This site asks a binder to satisfy an exposed backbone edge while covering a largely nonpolar surface with charged residues along its rim. The target is a bacterial enoyl-CoA hydratase. All structures and binding effects described here are predictions from evaluating modelled interfaces, not measurements.

Target sequence: MVGAVHGKCLTLGIELLLALDIRVAASDATFAQIEVQRGIFPFGGATLRFPQVAGWGNAMRYLLTGDEFGAHEALRLGLVQEVVETGQELNRAIELAERVAAQAPLGIQATLASARLAAEGGEHFRAAADQLMPEVMRLFATDDAREGLQSFQERRPATFSGK

Starting binder, 92 residues: GKLIVVFRDTAGELQLLEFDIDDDGEVTLNLPPGVDPDEAVKAGAQIMRVMMPNFASPEAALEFINSQFDPDTLLYRGMKAGIDEVREELNQ

Here is the predicted structure of the unmutated complex.
Amino acid sequence: MVGAVHGKCLTLGIELLLALDIRVAASDATFAQIEVQRGIFPFGGATLRFPQVAGWGNAMRYLLTGDEFGAHEALRLGLVQEVVETGQELNRAIELAERVAAQAPLGIQATLASARLAAEGGEHFRAAADQLMPEVMRLFATDDAREGLQSFQERRPATFSGK
Amino acid sequence: GKLIVVFRDTAGELQLLEFDIDDDGEVTLNLPPGVDPDEAVKAGAQIMRVMMPNFASPEAALEFINSQFDPDTLLYRGMKAGIDEVREELNQ
Repeated sequence: MVGAVHGKCLTLGIELLLALDIRVAASDATFAQIEVQRGIFPFGGATLRFPQVAGWGNAMRYLLTGDEFGAHEALRLGLVQEVVETGQELNRAIELAERVAAQAPLGIQATLASARLAAEGGEHFRAAADQLMPEVMRLFATDDAREGLQSFQERRPATFSGK
Repeated sequence: GKLIVVFRDTAGELQLLEFDIDDDGEVTLNLPPGVDPDEAVKAGAQIMRVMMPNFASPEAALEFINSQFDPDTLLYRGMKAGIDEVREELNQ
């Protein structure tokens, strides 16, 4: 699957993007993984996949702050593979998808299966994936998750207590 | 913003899946003209299974999406289809 992204890409949008095979951003695209600003953590796969594409320090720089970053920083991180002029990203994604579709279908399927097994077939990756849902449910029960939601709705800075 | 996913339907044709991402980070799955809703749900299910490859409990995942997402949306249908596929596999 090839993705084309423009404008603001937040939270689950980044996790959807990380689930794709090839990613193209418009030059106006912005990104933020903001769950920690809301008293929770990204549970849709960003903690599993963002470090794989960007390395630990690059991933933590944005996962732990929720800071916004632009298309060229996304390219530098490896979150996207190409940046194009705004308005060209869909056509470029279609061109790439057509180039993939022109190849042997079984060879493409085998390539993806082999690469995913190497990246995601390990016992540690599976154990981490299994803990995403229990952990976010625990965080949703905290005072800080309520503060995170309330501060967002009230358009004010959050004040977290660690409970 | 907007994430457009180029996917191959079951007939082998390239199709578009459209996700709107609002300023609150809420995601809506939209059906572009000419896309079969069943193909969009299948593509959404595939994306969901990639995002969350191991559900420790499909029942817990279903409980979560029921509490957080509108069941009358195409996004929910895609997520639920992915959970149901995992449940079916575990019963085999």

The binder's first strand pairs with the target's backbone at Val2, Ala4, His6 and Lys8, while its other strands and two helices cover the neighbouring surface. Each candidate mutates the parent, meaning the best binder so far.

## Candidate 1

When you put valine 50 to tyrosine and methionine 51 to leucine into the binder, predicted affinity falls sharply. In the first helix, Tyr50 adds hydrogen bonding to the target's Glu120. However, Met51 lay against the target's Leu12, Glu15, Leu16 and Gly44, and the shorter, branched leucine only grazes that patch, perhaps cancelling any benefit.

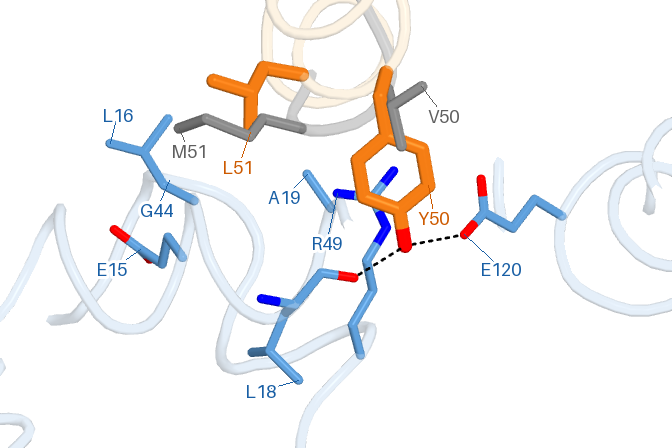
Valine 50 to tyrosine and methionine 51 to leucine near the target's Leu16, Arg49 and Glu120, with old side chains gray, new ones orange and target residues blue. Only one of the repeated predictions is pictured each time, with dashes for its possible hydrogen bonds; the description keeps to bonds found in a majority of the models.

## Candidate 2

Here the mutations are glutamine 46 to phenylalanine and phenylalanine 64 to isoleucine, and modelled binding worsens. Position 46 touches the target's Met1 either way. In the second helix, Ile64 keeps the target's Met133 and Met137 but loses Phe43 and Phe140, suggesting that the ring's reach matters.

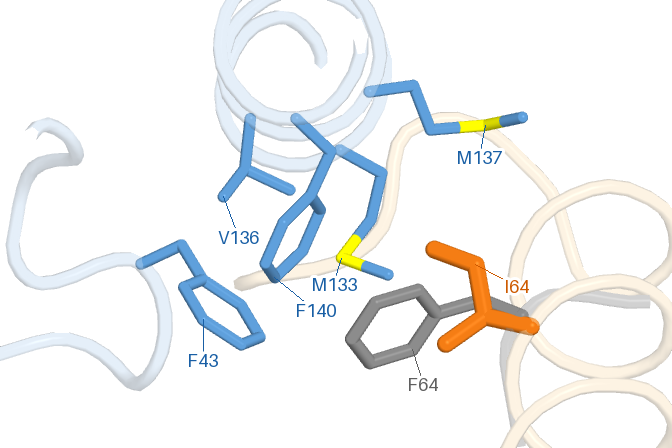
Phenylalanine 64 to isoleucine beside the target's Phe43, Met133, Met137 and Phe140.

## Candidate 3

In predicted binding, leucine 3 to phenylalanine with valine 5 to glutamate is a long step backward. The model cannot place this binder reliably. Both original first-strand residues touch the target's Leu20 among other nonpolar groups, where extra bulk or a buried charge could be disruptive.

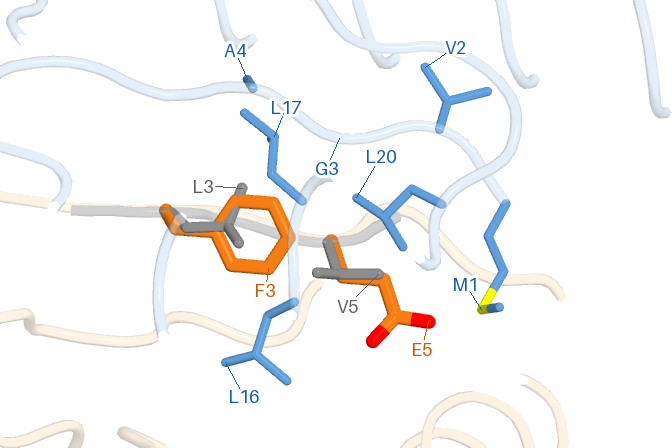
Leucine 3 to phenylalanine and valine 5 to glutamate near the target's Met1, Leu16, Leu17 and Leu20.

## Candidate 4

With aspartate 24 to serine and methionine 51 to serine, expected affinity falls. Loop residue 24 keeps its backbone hydrogen bond to the target's Arg38. Small, polar Ser51 merely brushes the target's Leu16 and Ala19, so losing methionine's nonpolar coverage is the likelier cause.

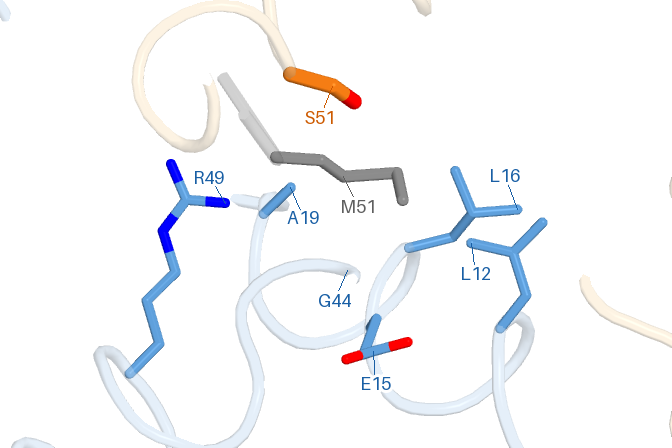
Methionine 51 to serine near the target's Leu12, Glu15, Leu16 and Ala19.

## Candidate 5

The mutation tested here is glycine 25 to valine, and computed binding worsens greatly. This third-strand position loses its backbone hydrogen bond to the target's Thr11, and the binder's Asp24 switches from the target's Arg38 to Thr11. Valine probably cannot adopt the backbone shape that glycine allows.

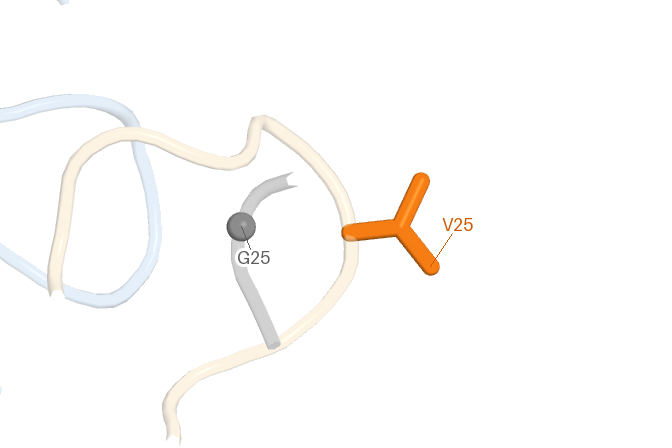
Glycine 25 to valine, with the old binder laid onto the new pose and no target residue close enough to draw.

## Candidate 6

Glycine 1 to aspartate with methionine 51 to asparagine is a major predicted setback. No dependable binding arrangement emerges. In the parent, Gly1 pairs with the backbone of the target's Lys8 and Met51 covers nonpolar surface, so either polar replacement could be responsible.

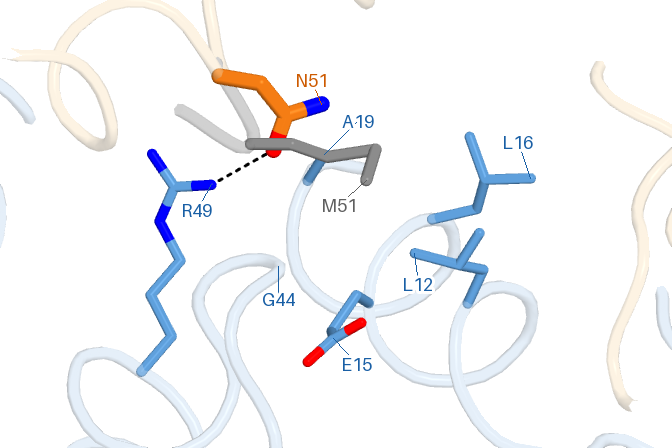
Methionine 51 to asparagine near the target's Leu12, Glu15, Leu16 and Gly44.

## Candidate 7

When you introduce asparagine 54 to aspartate and alanine 60 to aspartate, predicted affinity rises. In the first helix, Asn54 touched the target's Arg126, whereas Asp54 meets its Gly45 and Leu48 and forms a salt bridge with Arg49. Position 60 makes no lasting contact before or after. The binder's Phe64 gains the target's Leu12 and Gly44, while Met51 loses Glu15 and Leu16. Charge pairing may help, but neither mutation is tested alone. Both carry forward into the new parent.

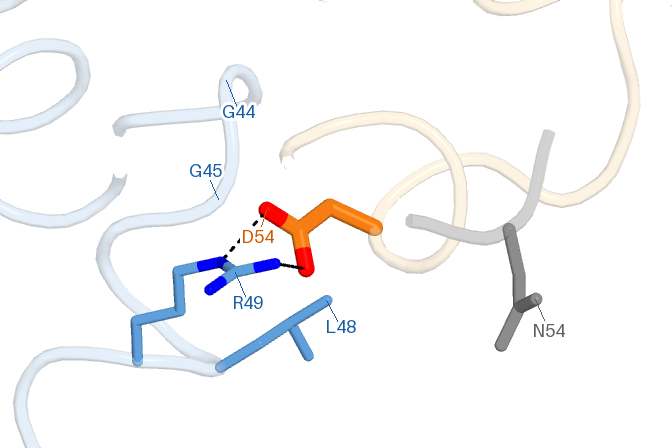
Asparagine 54 to aspartate by the target's Gly45, Leu48 and Arg49, with the old binder laid onto the new pose.

## Candidate 8

Next is glycine 1 to tyrosine, for which modelled binding worsens greatly. The ring reaches the target's Val5, Lys8, Cys9 and Gly13, but the backbone pairing with Lys8 disappears. The binder's Ile21 also loses the target's Cys9 and Leu10, suggesting that tyrosine crowds out existing contacts.

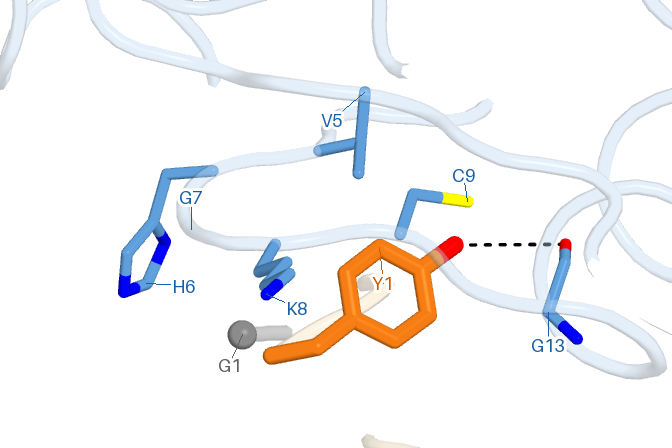
Glycine 1 to tyrosine among the target's Val5, Lys8, Cys9 and Gly13.

## Candidate 9

For predicted binding, valine 6 to leucine with aspartate 23 to serine is a step backward. Leu6 preserves strand pairing but trades the target's Ala97 for Val2 and Ile94, and the binder's Arg8 loses the target's Ala101. Loop position 23 is marginal either way, so leucine may fit less well against the target's helix.

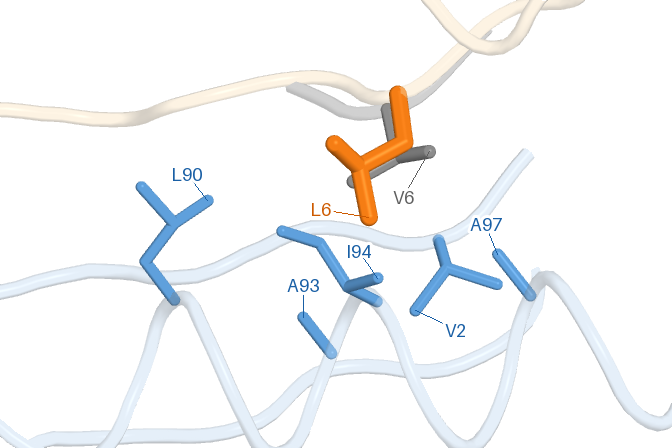
Valine 6 to leucine beside the target's Val2, Ala93, Ile94 and Ala97.

## Candidate 10

Put in aspartate 54 to phenylalanine and serine 67 to methionine, and expected affinity drops steeply. Phe54 reaches further, to the target's Phe125, Ala129 and Leu132, but gives up the Arg49 salt bridge. Second-helix position 67 stays peripheral. Wider nonpolar contact apparently does not replace a polar partner for the arginine.

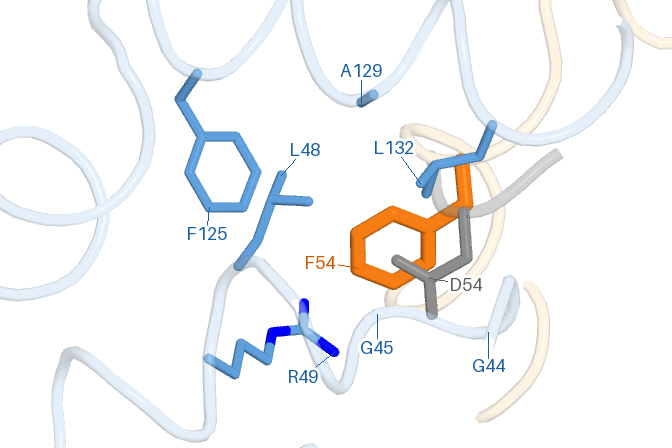
Aspartate 54 to phenylalanine among the target's Arg49, Phe125, Ala129 and Leu132.

## Candidate 11

This candidate combines valine 5 to isoleucine and aspartate 22 to isoleucine, and computed binding worsens. Ile5 retains the target's Met1 and Leu20, while second-strand position 22 still only skims its Leu10. The binder's Leu3 loses Leu20, possibly through crowding, though the contacts offer no clear explanation.

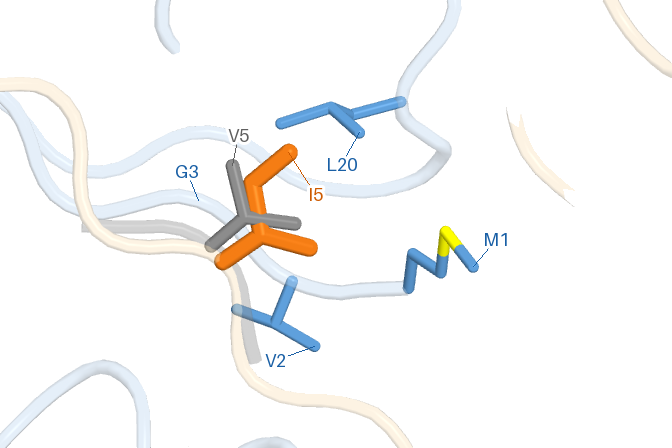
Valine 5 to isoleucine beside the target's Met1 and Leu20.

## Candidate 12

Lysine 2 to glutamine with valine 5 to phenylalanine is predicted to fall far behind the parent. Gln2 preserves lysine's contacts with the target's His6. Phe5 adds the target's Leu16, but the binder's Leu3 again loses Leu20, consistent with limited room at position 5.

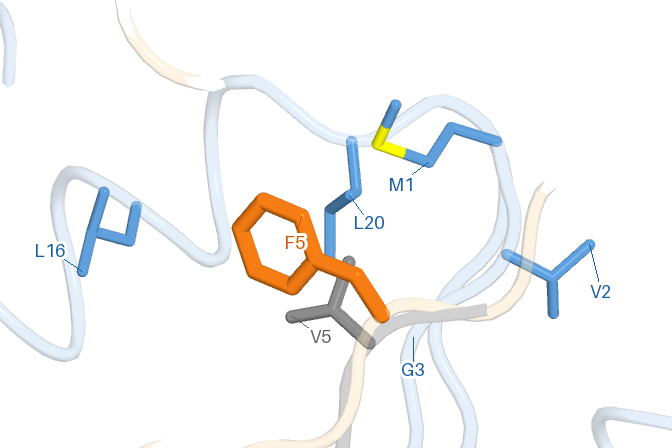
Valine 5 to phenylalanine near the target's Met1, Leu16 and Leu20.

## Candidate 13

When you put glycine 44 to leucine into the binder, predicted affinity rises. Neither residue makes sustained target contact, although the binder's Asp23 gains a salt bridge with the target's Lys8. Leucine favors helices more than glycine does and may steady the first helix, but direct contacts do not explain the gain. This candidate becomes the parent.

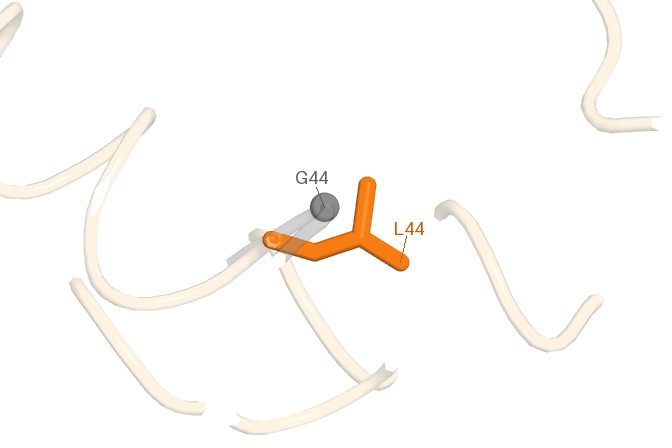
Glycine 44 to leucine, with no target residue close enough to draw.

## Candidate 14

The mutations here are isoleucine 4 to phenylalanine and alanine 56 to isoleucine, and modelled binding worsens. Phe4 keeps its pairing with the target's Ala4 and its contact with Leu90, while loop position 56 stays clear. The binder's Leu3 loses contact with the target's Leu20, hinting that the ring shifts the strand.

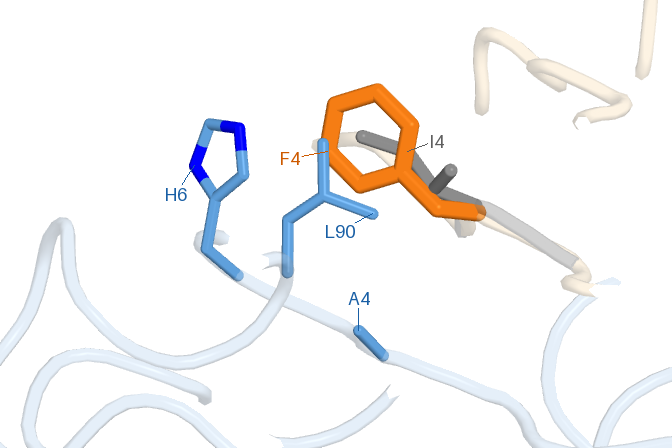
Isoleucine 4 to phenylalanine by the target's Ala4, His6 and Leu90.

## Candidate 15

In predicted binding, aspartate 54 to asparagine with aspartate 60 to alanine is neither a clear gain nor a loss. Asn54 replaces the salt bridge with hydrogen bonds to the target's Arg49 and Gly44 backbone, and position 60 remains out of contact. Since this undoes candidate 7, those charges appear dispensable with the binder's Leu44 present. The parent stays.

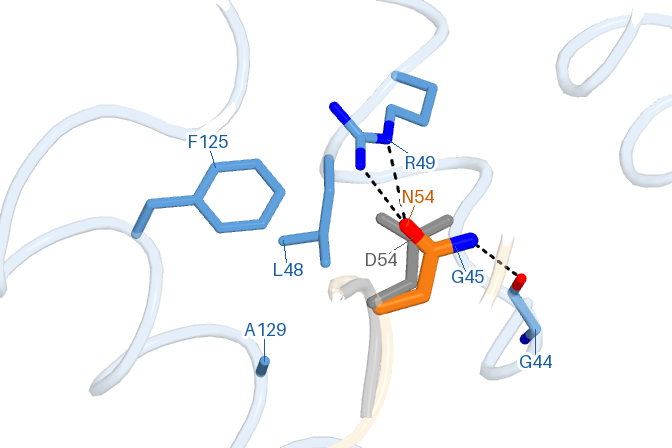
Aspartate 54 to asparagine near the target's Gly44, Gly45 and Arg49.

## Candidate 16

With valine 6 to alanine and alanine 56 to glutamate, expected affinity falls. Ala6 keeps its backbone pairing but loses the target's Ala93, Ile94 and Ala97, while position 56 still has no stable partner. Alanine is probably too small to fill this space.

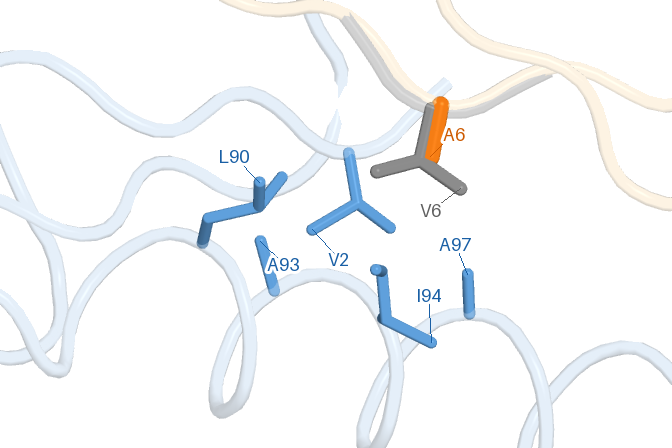
Valine 6 to alanine beside the target's Ala93, Ile94 and Ala97.

## Candidate 17

Here it is aspartate 54 to asparagine and serine 67 to glutamine, and computed binding roughly holds. Asn54 again hydrogen-bonds to the target's Arg49 and Gly44, supporting the idea that a neutral polar group suffices. Gln67 makes fuller contact with the target's Phe43 than serine did, without net benefit. The parent is kept.

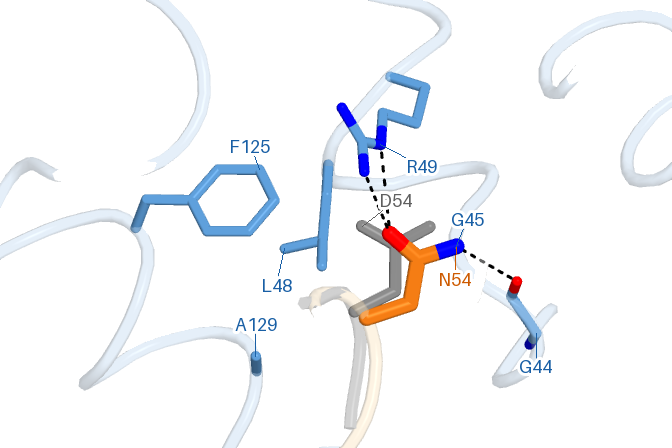
Aspartate 54 to asparagine by the target's Gly44, Leu48 and Arg49.

## Candidate 18

Phenylalanine 7 to tryptophan with valine 27 to tryptophan is a large predicted step backward. Trp7 still touches the target's Met1, and third-strand Trp27 adds the target's Gly13 to Leu12 and Leu16. The binder's Ile21 loses the target's Cys9. Crowding is plausible, but these modest changes hardly explain the size of the drop.

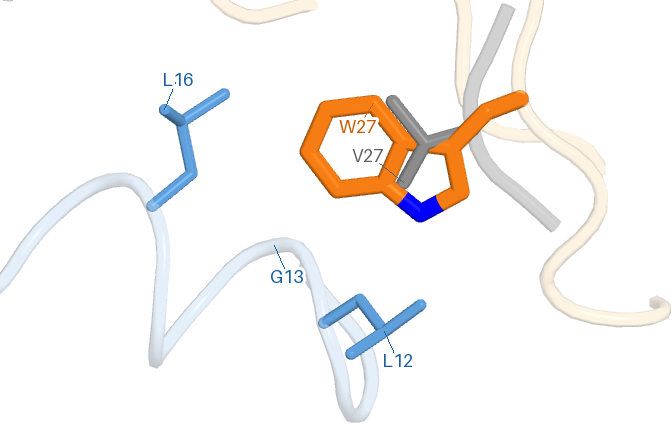
Valine 27 to tryptophan against the target's Leu12, Gly13 and Leu16.

## What the target wants

The best design is candidate 13, carrying glycine 44 to leucine, asparagine 54 to aspartate and alanine 60 to aspartate. Its interface is modelled with confidence, and its predicted binding is far better than the starting binder's.

Final binder: GKLIVVFRDTAGELQLLEFDIDDDGEVTLNLPPGVDPDEAVKALAQIMRVMMPDFASPEDALEFINSQFDPDTLLYRGMKAGIDEVREELNQ

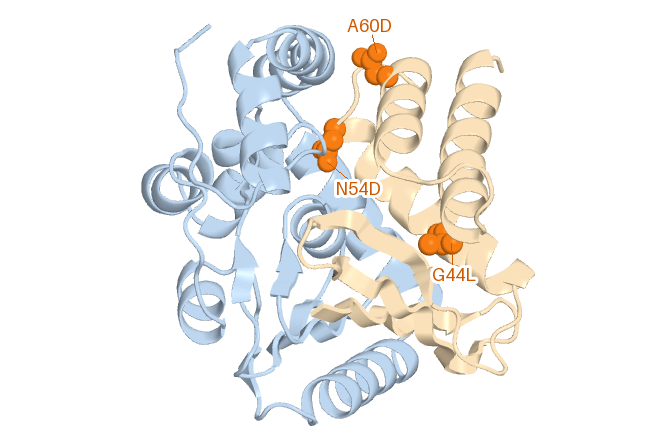
The final complex, with the target pale blue, the binder pale orange and side chains that differ from the start as orange spheres.

The predictions favor intact strand pairing through binder residues 1, 2, 4 and 6, with moderately sized aliphatic side chains: Leu3 and Val5 over the target's Leu20, Ile4 against Leu90, and Val6 against Ala93, Ile94 and Ala97. Binder Ile21 and Val27 cover the target's surface from Cys9 to Leu16.

In the binder's helices, they favor flexible, nonpolar Met51, aromatic Phe64 near the target's Phe43, and aspartate or asparagine at 54 to engage the target's Arg49. Leucine is preferred to glycine at binder position 44, apparently for indirect reasons.

The clearest things to avoid are bulky replacements for the binder's Gly1 and Gly25, each costly on its own. Paired mutations also argue, less directly, against enlarging residues 3 to 7 or 27, shrinking residue 6, and placing a ring at 54. Extra contacts often accompany worse predicted binding when existing hydrogen bonds or neighbouring packing are lost.